Student: The target is the ATP-dependent Clp protease adapter protein ClpS, from Actinomycetota.

Target sequence: MATLTITEEKIDTSSLNALDSSWRVVLWNDPINLISYVIFVLRSTFGYSLEKATELTMEVHNHGRSIVSSGKREKAEADAHSLHQFGLWATLEREPA

Starting minibinder: SMSRAEIIRAFDEESQRRAEPVNAEVDRLLARGGDDLARAVRLKKEAMRRYLEARRRLLEQLQ

Modelled complex:
């Protein structure tokens, strides 16, 4: 399992207070992903409408990746874990300043 | 001669073609829902595992 870890709690939180929800979950395209399967997973995992899940899936398919969820680190980690349990390729990244 | 990138692209294209029957079965299982959902997930995870393992071996041979 790919691991993205932030271990330093001493990062300047005062200047990042509004950015506490700045972790992004990135879903990556792969050649054996099935569009309907990805749509199903996004709806099941995140409760998205069919329209939203389709939009994100097509973005992954056409552009190679898409941000499918964001939030505080703990939420983003849980979301990435959920996607991994469905066999999808997902990573975490911090939103740039 | 083929570049590393062309070799990898050709491998991924063949992998996609070989995955078509599995993807068709997953699609049918998702449409049925219920107990077939767990089977669809298992088939997808197995297909992904096989693809990633084969791709890793290819990259090792190309290093």
């Amino acid at each position: 399992m790919a691991t993205l870890t932030i271990t330093e709690e001493k990062i300047d939180t005062s200047s990042l207070n509004a950015l506490d929800s700045s972790w992004r979950v990135v879903l990556w395209n792969d050649p054996i992903n099935l569009i309907s399967y990805v749509i199903f997973v996004l709806r099941s995992t995140f409760g998205y409408s069919l329209e939203k899940a389709t939009e994100l899936t097509m973005e992954v398919h056409n552009h190679g990746r898409s941000i499918v969820s964001s939030g505080k680190r703990e939420k983003a980690e849980a979301d990435a874990h959920s996607l991994h349990q469905f066999g999808l390729w997902a990573t975490l990244e911090r939103e740039p300043a | 001669s083929m570049s590393r990138a062309e070799i990898i692209r050709a491998f991924d294209e063949e992998s996609q073609r070989r995955a078509e029957p599995v993807n068709a079965e997953v699609d049918r299982l998702l449409a049925r829902g219920g107990d077939d959902l767990a089977r669809a997930v298992r088939l997808k995870k197995e297909a992904m595992r096989r693809y990633l393992e084969a791709r890793r071996r290819l990259l090792e041979q190309l290093q």

Tutor: All structures and binding outcomes here are computed predictions rather than measurements.

Student: What does L52->W do in the binder's second helix?

Tutor: It is expected to help greatly. The leucine has no lasting contact with the target, whereas tryptophan reaches W89 in a target loop. Its broad ring probably adds hydrophobic contact that leucine is too short to make. This design becomes the current lead.

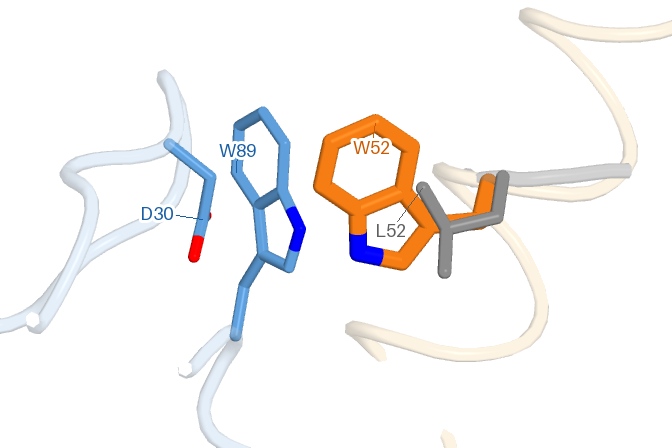
L52->W near target D30 and W89, with the old side chain gray, the new one orange and target residues blue. Each close-up shows one of several predicted models, with close polar atoms joined by dashes; the description keeps to bonds found in a majority of the models.

Student: What about L30->I in the first helix?

Tutor: The predicted effect is strongly negative. Leucine rests against target S36, Y37 and F40, while isoleucine keeps the aromatic pair but loses S36. Branching closer to the backbone may fit this helical surface less well.

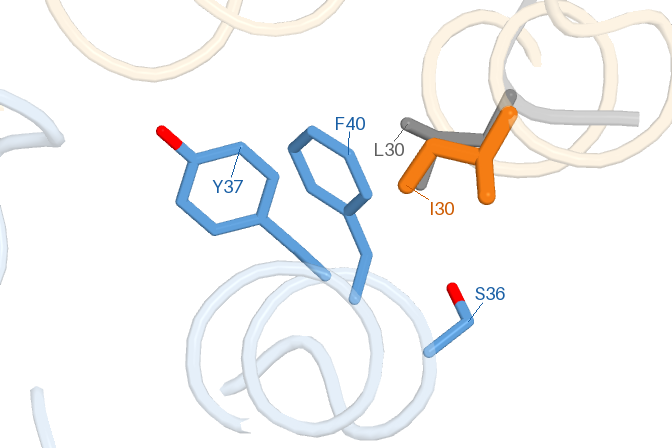
L30->I beside target S36, Y37 and F40.

Student: How does L37->S/K44->L in the second helix fare?

Tutor: The pair is expected to hurt badly, and no reliable binding pose emerges. In the current lead, binder L37 touches target F40, while K44 lies against target Y37 and hydrogen-bonds to the target backbone at I32. Serine offers little hydrophobic surface and leucine's side chain cannot hydrogen-bond, so either swap could be responsible.

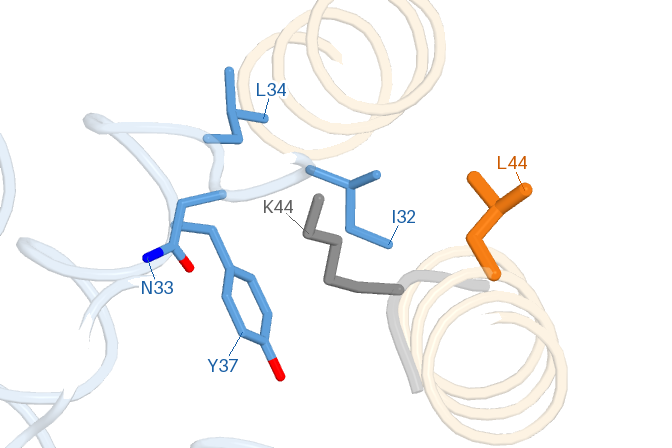
K44->L, overlaid on the earlier design's pose, near target I32, N33, L34 and Y37.

Student: And N23->M in the first helix?

Tutor: That has a large negative predicted effect. Asparagine touches target L34 and hydrogen-bonds to the target backbone at I32. Methionine keeps only the L34 contact, and binder K44 also loses its bond to I32. A compact polar group may suit this exposed loop backbone better.

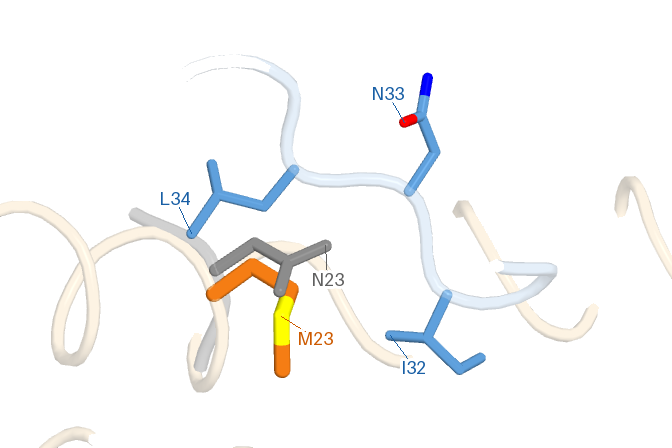
N23->M beside target I32, N33 and L34.

Student: What happens with S15->L in the same helix?

Tutor: It is expected to hurt. Serine only grazes target I32, and leucine does no more, so the added hydrophobic surface seems to find no partner. Elsewhere, binder Q16 shifts its hydrogen bond from the target backbone at I32 to P31.

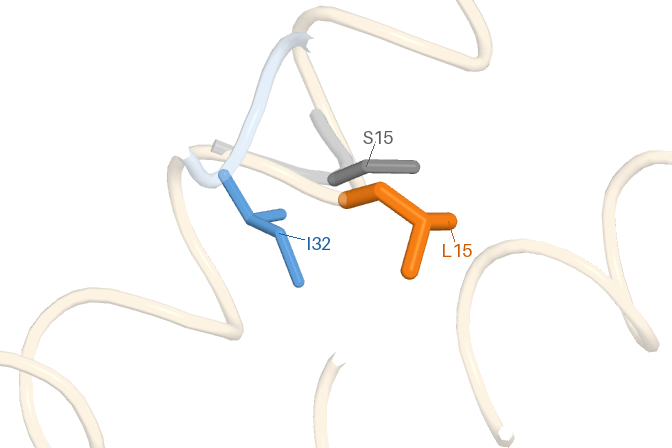
S15->L near target I32.

Student: What does L30->I/K44->Y give?

Tutor: The predicted effect is heavily negative. Isoleucine again loses target S36. Tyrosine keeps target Y37 and reaches L88, but trades lysine's bond to the I32 backbone for one to target D30. Since L30->I is already costly alone, the tyrosine's own effect is unclear.

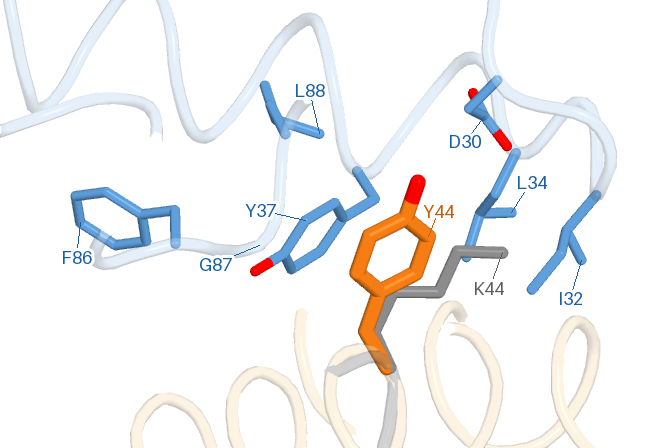
K44->Y among target D30, I32, L34, Y37, F86, G87 and L88.

Student: How about L37->F?

Tutor: This swap is expected to hurt. Both side chains lie against target F40, so the ring gains no new partner, and binder L30 slips off target S36. The extra bulk may disturb how the helices sit.

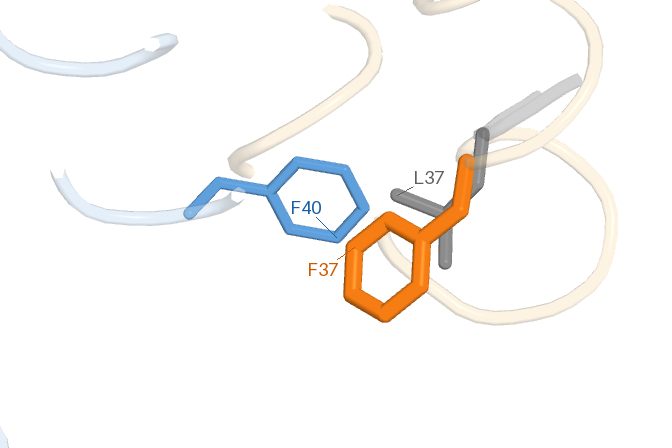
L37->F beside target F40.

Student: What about A40->G in the second helix?

Tutor: It is expected to hurt severely. Alanine just brushes target Y37, and glycine makes no consistent contact. So small a loss hardly explains the result, but glycine's flexibility may weaken the helix that carries binder V41 and K44.

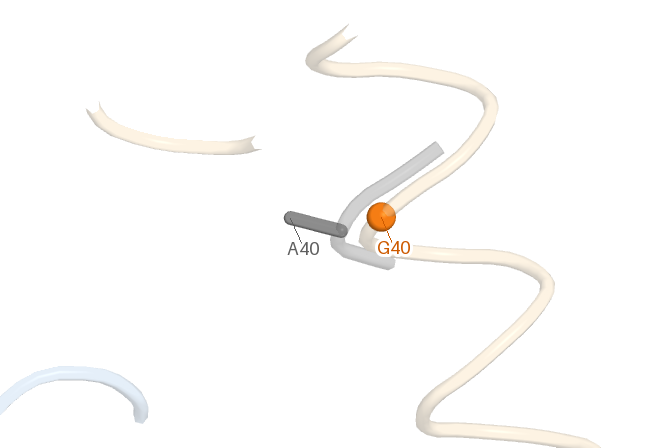
A40->G, with no target residue close enough to be drawn.

Student: What does D12->L do in the first helix?

Tutor: Its predicted effect is large and negative. Aspartate and leucine both touch target P31, so a greasier side chain adds no partner there. The contacts offer no clear reason for a drop this big.

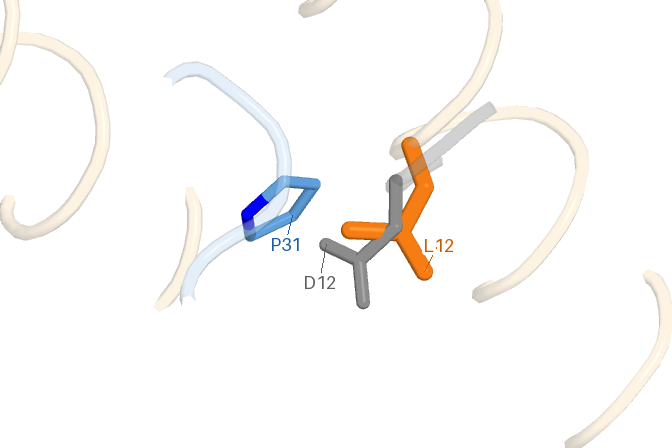
D12->L beside target P31.

Student: And D12->S?

Tutor: Serine is expected to hurt as well, though less. It no longer holds on to target P31. Binder W52 picks up that proline and K44 forms a salt bridge with target D30, but these gains apparently fail to compensate.

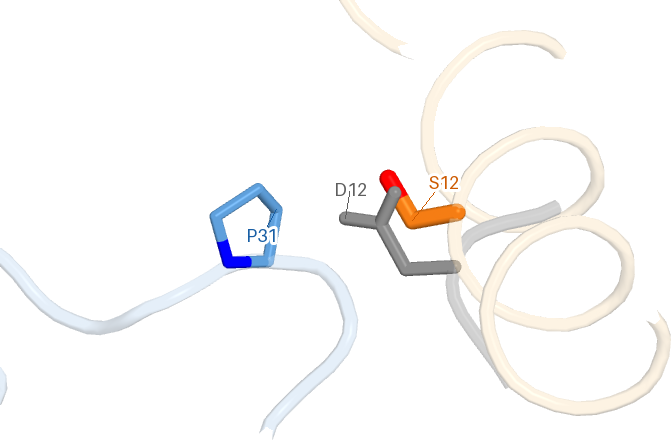
D12->S near target P31.

Student: How does V41->P in the second helix turn out?

Tutor: The predicted effect is sharply negative. Valine touches target F40 and F86, while proline keeps only F86. Proline also lacks the backbone NH that a helix needs, so it probably distorts this stretch.

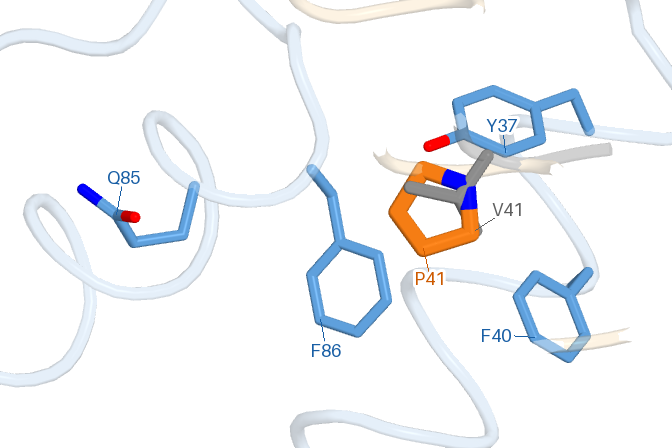
V41->P near target Y37, F40, Q85 and F86.

Student: What about N23->R?

Tutor: It is expected to hurt greatly. Arginine retains asparagine's contact with target L34 and its bond to the I32 backbone, so that bond alone is not enough. Methionine and arginine are both long and flexible, which suggests that asparagine's compact shape matters.

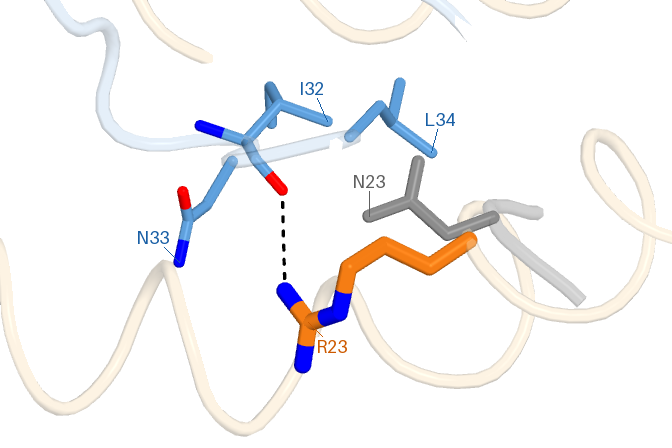
N23->R beside target I32, N33 and L34.

Student: What does D12->Y give?

Tutor: The predicted effect is negative. Tyrosine touches target P31, as aspartate does. With leucine, serine and tyrosine all falling short, aspartate's charge or shape may matter, although the contacts do not show how.

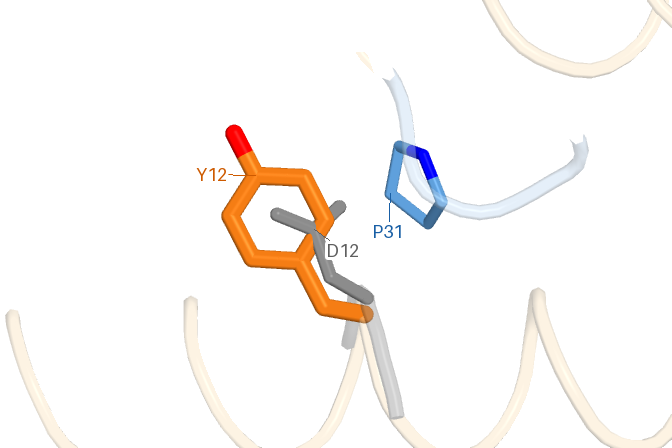
D12->Y beside target P31.

Student: How does Q16->W/A40->L fare?

Tutor: Together they are expected to hurt badly. Glutamine touches target P31 and bonds to the I32 backbone, while tryptophan bonds to the P31 backbone and leans on target I32 and N33. Leucine merely skims target Y37 and F40. Binder K45 meanwhile stops resting against target Q85 and F86, so the added bulk may shift the binder, but neither swap can be singled out.

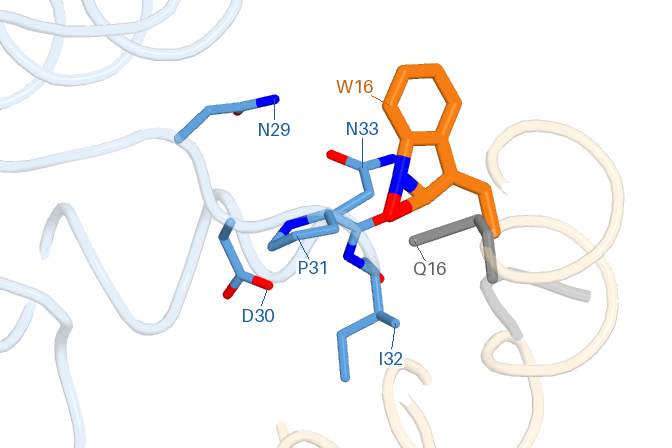
Q16->W near target N29, D30, P31, I32 and N33.

Student: What happens with M48->N in the second helix?

Tutor: It is expected to help, and the design becomes the current lead. Methionine lies against target I32, whereas asparagine hydrogen-bonds to the target backbone at G87. Glycine leaves its backbone accessible, which plausibly suits a short amide. Binder Q16 loses its bond to I32 here, as in many poorer variants, so that loss alone is a weak explanation for their outcomes.

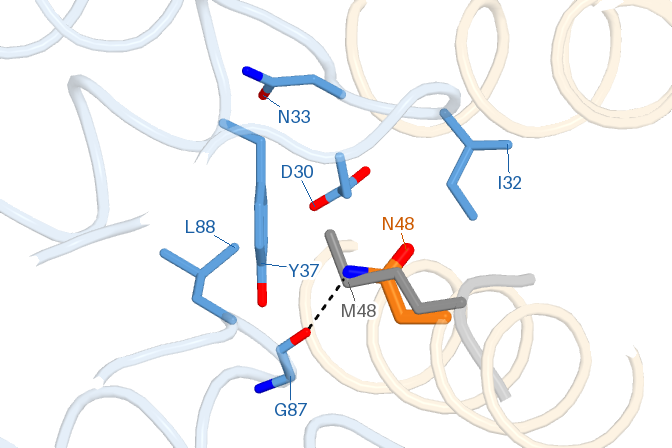
M48->N among target D30, I32, N33, Y37, G87 and L88.

Student: And K45->I/R49->W, in the same helix?

Tutor: The predicted effect is positive, and both swaps join the current lead. Lysine touches target Q85 and F86 and bonds to the Q85 backbone. Isoleucine keeps only F86, a natural partner for a hydrophobic side chain. Neither arginine nor tryptophan at 49 has a lasting target contact. Elsewhere, binder W52 gains a bond to the target backbone at G87, and D27 settles against target L34. The credit cannot be divided between the swaps.

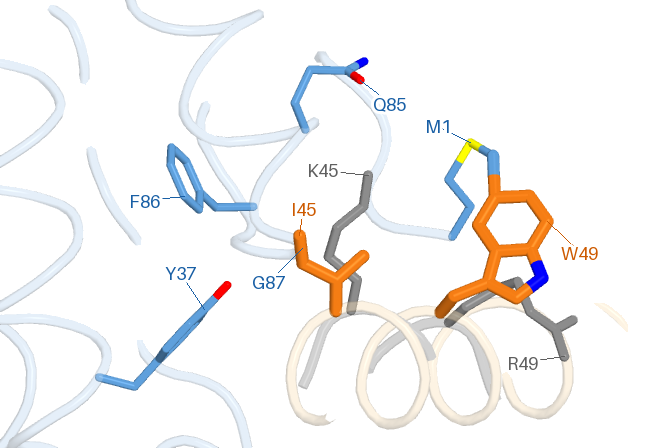
K45->I/R49->W near target M1, Y37, Q85, F86 and G87.

Student: What about L30->K/L37->E?

Tutor: That pair is expected to hurt severely, leaving no trustworthy pose. Both leucines cover target F40, and binder L30 also meets target S36 and Y37. Charged groups probably suit this largely aromatic patch poorly, though their separate effects are unknown.

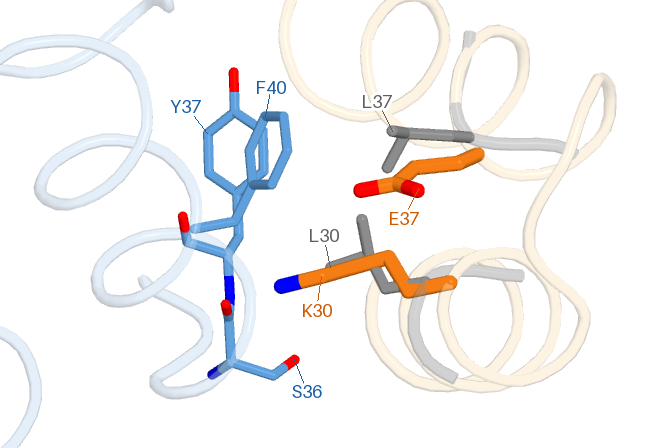
L30->K/L37->E, overlaid on the earlier design's pose, near target S36, Y37 and F40.

Student: Which design is best overall?

Tutor: The one carrying K45->I/M48->N/R49->W/L52->W. Its predicted binding is far better than the starting design's, and its interface is modelled with confidence.

Final sequence: SMSRAEIIRAFDEESQRRAEPVNAEVDRLLARGGDDLARAVRLKIEANWRYWEARRRLLEQLQ

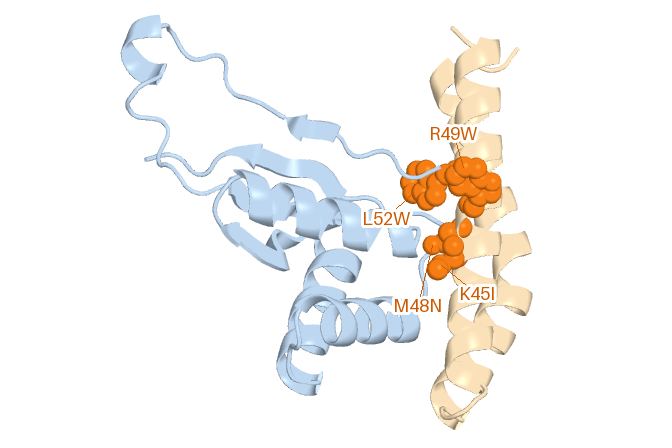
The final complex, with the target pale blue, the binder pale orange and side chains that differ from the start as orange spheres.

Student: What does this target want from a binder?

Tutor: The predictions favor aliphatic side chains over the target's aromatic patch of Y37, F40 and F86, supplied by binder L30, L37, V41 and I45, though I45 appears only together with W49. They also favor a large aromatic at binder position 52, reaching target W89.

Along the target's loops, they favor hydrogen bonds to the backbone: binder N23 to I32 and N33, K44 to I32, and N48 and W52 to G87. Asparagine is the best of the residues tried at 23 and 48. Binder D12, Q16, A19 and Y51 cover target P31 and I32, with aspartate preferred at 12, while binder V26 and D27 meet target L34 and D27 bonds to target S36.

The predictions argue against glycine at binder position 40, proline at 41, long side chains at 23, isoleucine at 30, and charges at 30 and 37 together. They also discourage extra hydrophobic bulk that finds no new partner, as at 12, 15 and 37.